Client: The target is UPF0102 protein HKP01_02370 from a Gemmatimonadota bacterium: MVAQRAGPPSDNEALGRRGEDLAARLLRGAGYRILSRNWRAGRYELDLVGALGDEVVFVEVKTRRPGPQCASEAVTPLQRLNIRRAAAAWMRAHPRVGRSFRFDLVAVTWPRRGGPRVEYIPGAFDAHGP

The starting nanobody is: EVQLQASGGGLVQPGGSLRLSCAASGITSNILNMSWYRQAPGKQREVVATIYPVGITNYQDSVEGRFTISRDMAKNTVYLQMNSLKPEDTAVYFCNAKPLPGRGPQYWGQGTQVTVSS

Consultant: All structures and binding effects discussed here are computed predictions, and none has been measured.

Client: Numbering sequentially along each chain, what does the nanobody mutation Gly102Asn do?

Consultant: Gly102, in CDR3, has no consistent contact with the target. The mutant comes out behind the starting design, our baseline, in the prediction. Its placement is uncertain and contacts offer no explanation, though the loop may need glycine's flexibility.

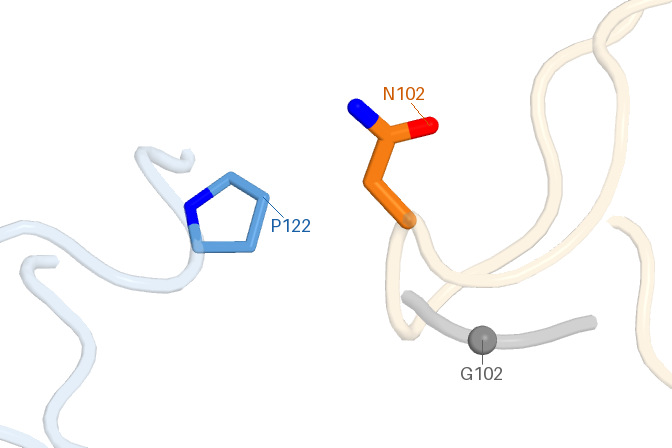
Gly102Asn is overlaid on the baseline pose near target Pro122, with old side chains gray, new ones orange and target residues blue. Throughout, dashed lines are the polar contacts of just the one model drawn; the discussion ignores those that don't recur across predictions.

Client: What about Leu32Trp, Val54Asp and Leu100Trp together?

Consultant: Leu32 in CDR1 touches target Tyr120, Val54 in CDR2 meets target Arg25, and Leu100 in CDR3 lies against target Ala30 and Tyr32. The combination is computed to be strongly unfavorable, with no reliable binding arrangement. Two bulky indoles might crowd the interface, but the effects cannot be separated.

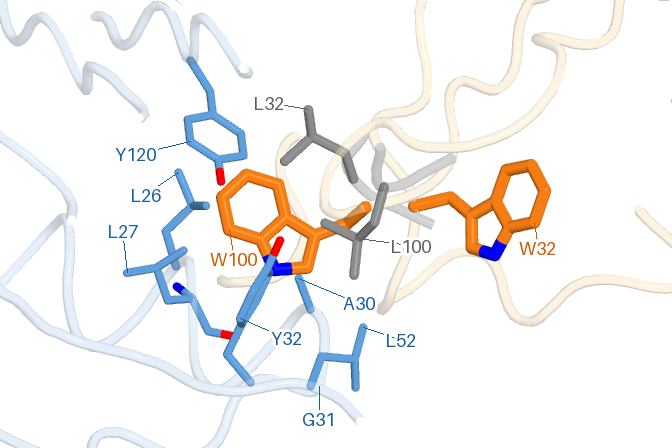
Leu100Trp and Leu32Trp are overlaid near target Leu26, Ala30, Tyr32 and Tyr120.

Client: And Pro53His?

Consultant: Pro53, in CDR2, rests on target Gly29 and Ala30. Histidine comes out behind in the prediction, and the pose is doubtful. Those small residues allow a close approach, which may leave little room for an imidazole ring.

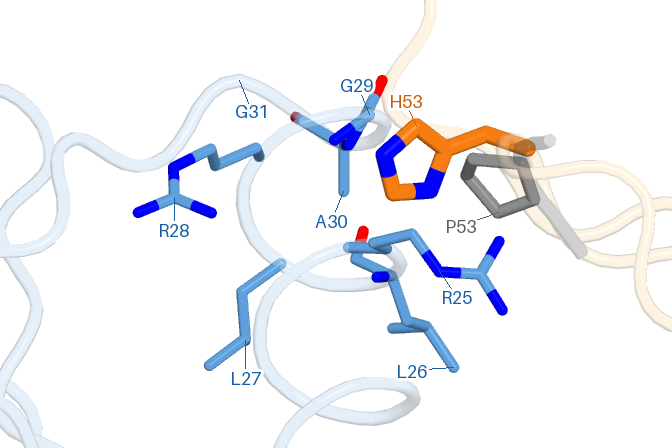
Pro53His is overlaid beside target Leu26, Gly29 and Ala30.

Client: How do Leu32Trp, Thr57Ser and Leu100Lys fare?

Consultant: The leucines cover target Tyr120, Ala30 and Tyr32, while Thr57 in CDR2 only grazes target Pro116. This mutant is computed to be unfavorable and has no dependable pose. Burying lysine's charge in a nonpolar patch could be costly, although that mutation is not isolated.

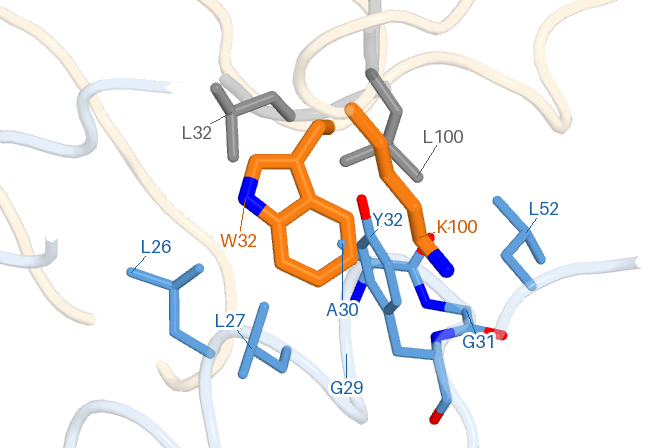
Leu32Trp and Leu100Lys are overlaid near target Leu26, Ala30 and Tyr32.

Client: Suppose we combine Asn58Gln, Tyr59Trp and Pro101Ile.

Consultant: In CDR2, Asn58 touches target Arg117 and Val118 and hydrogen-bonds to the latter's backbone, while Tyr59 makes no lasting contact. Pro101 in CDR3 meets target Arg102 and Pro122. The prediction puts this mutant behind, its position unresolved. Glutamine's extra carbon could misplace the hydrogen-bonding amide, among other possible causes.

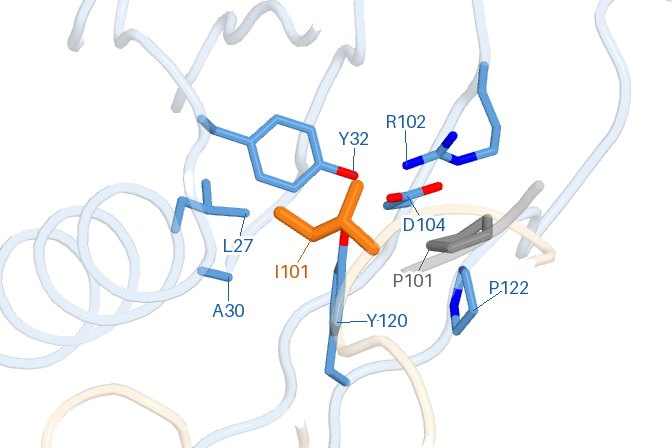
Pro101Ile is overlaid near target Tyr32, Arg102 and Pro122.

Client: What happens with Ile31Asn?

Consultant: Ile31, in CDR1, just brushes target Ala30. Asparagine comes out far behind in the prediction, without a trustworthy pose. So light a contact does not explain that; perhaps isoleucine supports the loop's shape.

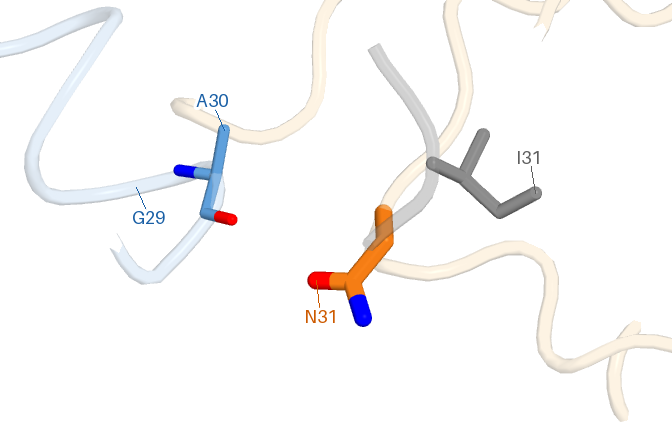
Ile31Asn is shown beside target Gly29 and Ala30.

Client: And Pro53Val with Val54Asp and Pro101Ala?

Consultant: Pro53 and Val54 sit on the target helix at Arg25, Gly29 and Ala30, and Pro101 touches target Arg102 and Pro122. Together the mutations are computed to be very unfavorable, leaving the placement unclear. Val54Asp now appears in two mutants that fall far behind, which makes it a suspect without proving it responsible.

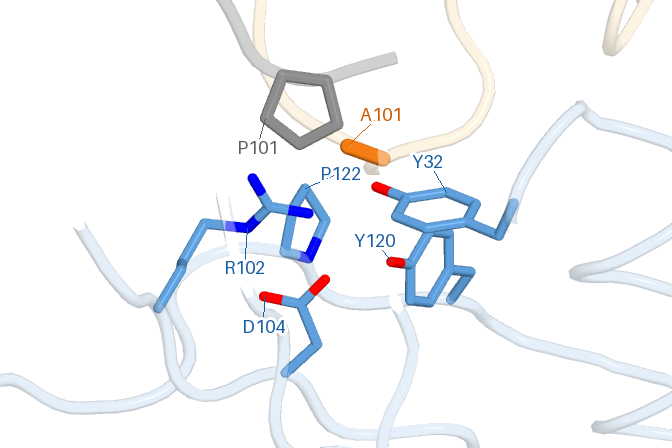
Pro101Ala is overlaid near target Arg102, Tyr120 and Pro122.

Client: What do Leu32Tyr, Pro101Tyr and Arg103Phe give?

Consultant: Leu32 meets target Tyr120, Pro101 meets target Arg102 and Pro122, and Arg103 in CDR3 leans on target Leu52. The mutant lands far behind in the prediction, with no settled pose. Three added aromatic rings may be more than the site can accommodate.

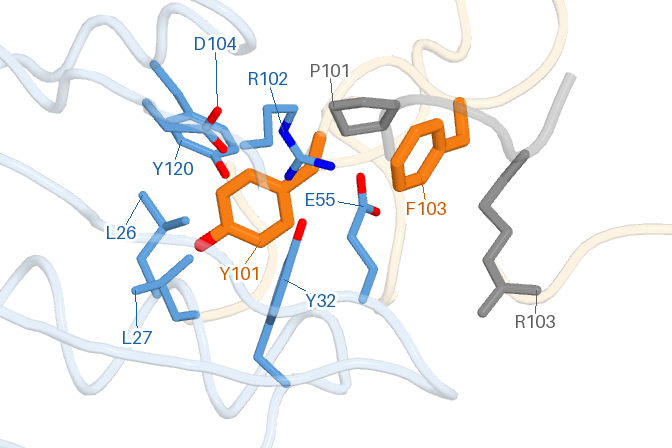
Pro101Tyr and Arg103Phe are overlaid near target Tyr32, Glu55 and Arg102.

Client: How about Tyr52Ser, Tyr59Leu and Leu100Ile?

Consultant: Tyr52, in CDR2, covers target Leu26 and Val118 and hydrogen-bonds to the target backbone at Val118 and Tyr120. Tyr59 has no stable contact, and Leu100 touches target Ala30 and Tyr32. The set is computed to be highly unfavorable, and its pose is unreliable. Serine may leave a gap where the ring sat, though the other mutations could contribute.

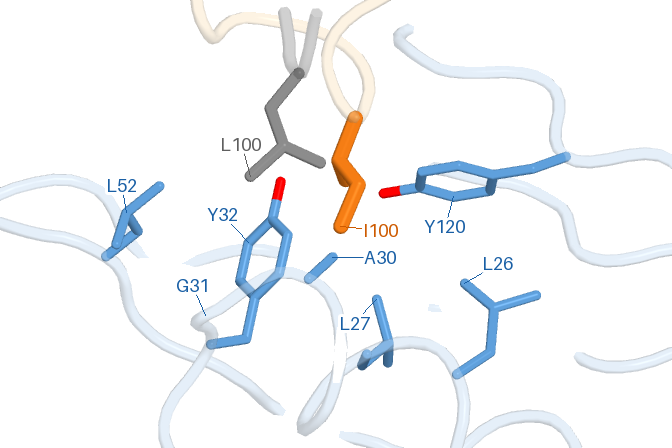
Leu100Ile is overlaid near target Leu27, Ala30 and Tyr32.

Client: What does Val54Gln do alone?

Consultant: Val54 sits against target Arg25. In the prediction, glutamine comes out far behind and cannot be placed with confidence. Together with the aspartate mutants, this suggests a preference for a compact nonpolar group, perhaps lying along the arginine's hydrocarbon stem.

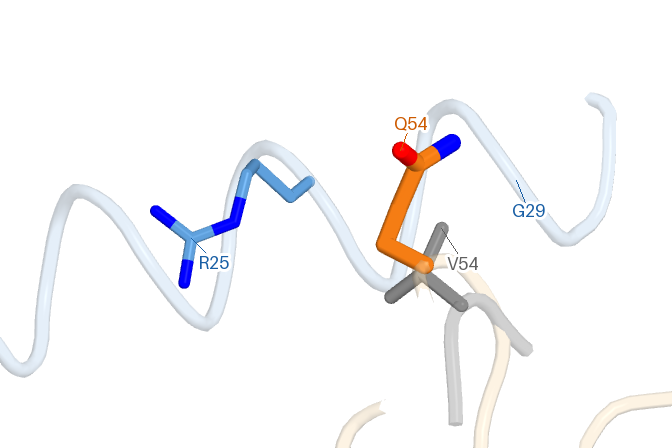
Val54Gln is shown with target Arg25 and Gly29.

Client: And Tyr52Val, Ile56Arg and Pro101Glu?

Consultant: Tyr52 and Ile56 of CDR2 share target Val118 and reach target Leu26 and Leu22, respectively. Pro101 contacts target Arg102 and Pro122. The result is computed to be unfavorable, with an uncertain arrangement. Losing a ring and adding charge beside these leucines could both disturb hydrophobic packing.

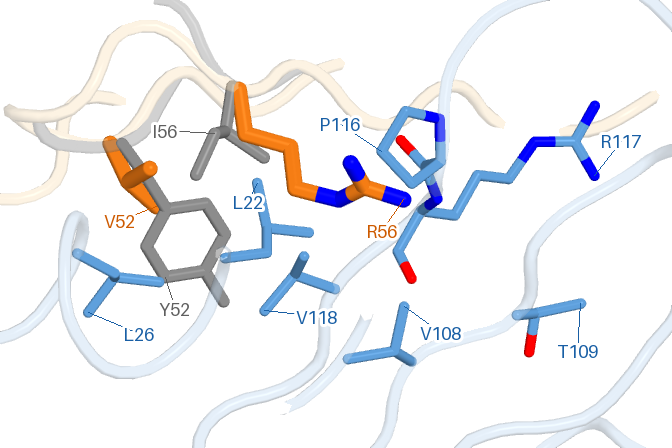
Ile56Arg and Tyr52Val are overlaid near target Leu22, Leu26 and Val118.

Client: What about Leu32Phe by itself?

Consultant: Leu32 rests against target Tyr120. Phenylalanine comes out far behind in the prediction, and no convincing pose emerges. Every mutant with an aromatic residue here has fallen behind, so a rigid ring probably fits poorly.

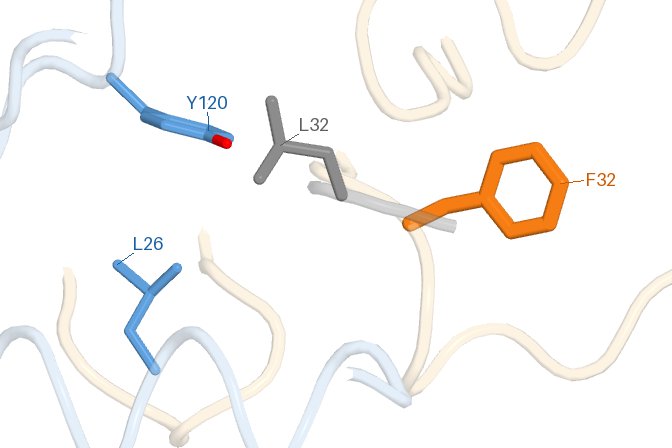
Leu32Phe is overlaid beside target Leu26 and Tyr120.

Client: How does Leu32Asp do with Tyr52Phe and Pro101Met?

Consultant: Leu32 touches target Tyr120, Tyr52 combines packing with two hydrogen bonds to the target backbone, and Pro101 meets target Arg102 and Pro122. The mutant comes out about level in the prediction, so the baseline stays.

Asp32 touches target Ala30, and Phe52 keeps target Leu26 and Val118 but loses the hydrogen bonds. Met101 lies against target Tyr32 and Arg102, its backbone hydrogen-bonding to that arginine. Nanobody Leu100 trades target Tyr32 for Leu26 and Tyr120, while nanobody Arg103 nears the like-charged target Arg102. Gains and losses may cancel.

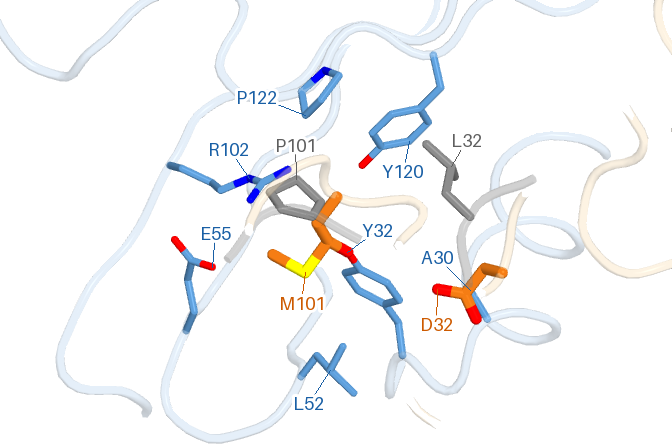
Pro101Met and Leu32Asp are shown with target Ala30, Tyr32 and Arg102.

Client: And Pro101Ala alone?

Consultant: Pro101 lies against target Arg102 and Pro122. Alanine is computed to be favorable, and this mutant becomes the baseline.

Ala101 only skims target Tyr32, Arg102, Asp104, Tyr120 and Pro122. Its neighbor Leu100 gives up target Tyr32 and gains Leu26, Leu27 and Tyr120, while nanobody Leu32 loses target Tyr120. Removing proline's ring may let CDR3 settle into the hydrophobic patch. The earlier triple containing Pro101Ala presumably suffered from its other mutations.

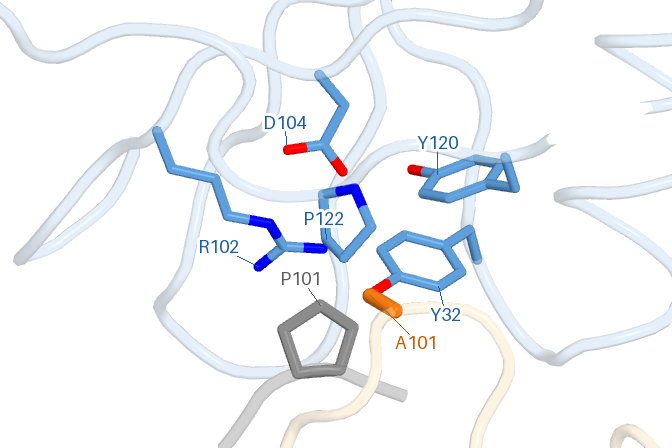
Pro101Ala is shown with target Tyr32, Arg102, Asp104, Tyr120 and Pro122.

Client: Keeping Ala101, what do Tyr52Trp, Pro53Val and Arg103Gly do?

Consultant: In this baseline, Tyr52 touches target Leu26, and Pro53 touches target Gly29 and Ala30. Arg103 forms a salt bridge with target Glu55 but also presses against the positive target Arg102. The mutant comes out far ahead in the prediction, and all three mutations are kept.

Trp52 spans target Leu26, Val118, Glu119 and Tyr120, Val53 meets target Leu26 and Gly29, and Gly103 makes only glancing contacts. Nanobody Asn30 gains target Ala30, and Leu32 gains target Leu26 and Tyr120. Nanobody Ile56 and Leu100 lose target Leu26, and Leu100 also loses Leu27. Broader aromatic packing and relief of charge repulsion may both help, but no single mutation can take the credit.

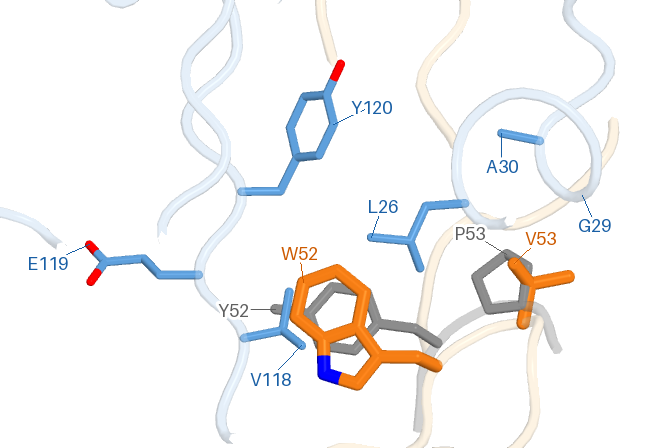
Tyr52Trp and Pro53Val are shown with target Leu26, Gly29, Val118, Glu119 and Tyr120.

Client: Which design is best overall?

Consultant: The one carrying Tyr52Trp, Pro53Val, Pro101Ala and Arg103Gly, which has a confidently modelled interface and comes out far ahead of the start in the prediction: EVQLQASGGGLVQPGGSLRLSCAASGITSNILNMSWYRQAPGKQREVVATIWVVGITNYQDSVEGRFTISRDMAKNTVYLQMNSLKPEDTAVYFCNAKPLAGGGPQYWGQGTQVTVSS

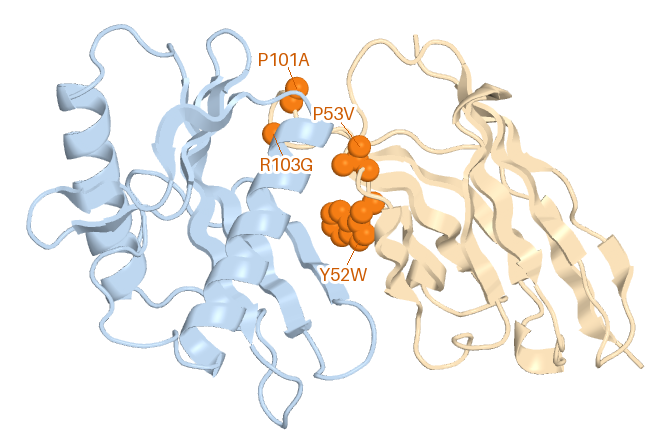
The final complex shows the target in pale blue and the nanobody in pale orange, with changed side chains as orange spheres.

Client: What does this target want from a binder?

Consultant: The predictions favor nonpolar coverage of the target's Leu22 to Ala30 helix and its Val118 to Tyr120 strand. On the nanobody, that means a large aromatic at 52, compact hydrophobes at 53, 54 and 56, and leucines at 32 and 100.

Hydrogen bonds line the edges. Nanobody Asn30 bonds to the backbone of target Gly29, and Asn58 to that of target Pro116 and Val118. The backbones of nanobody Tyr59 and Gly102 bond to target Arg117 and Glu55, respectively.

The predictions also favor keeping Ile31 and a small-residue stretch of Ala101, Gly102 and Gly103, though Gly103 is supported only in combination. They disfavor aromatics at 32, histidine at 53, polar side chains at 54, and asparagine at 31 or 102. Small residues at 52 and charges at 56 or 100 also look risky, on evidence from combined mutations alone.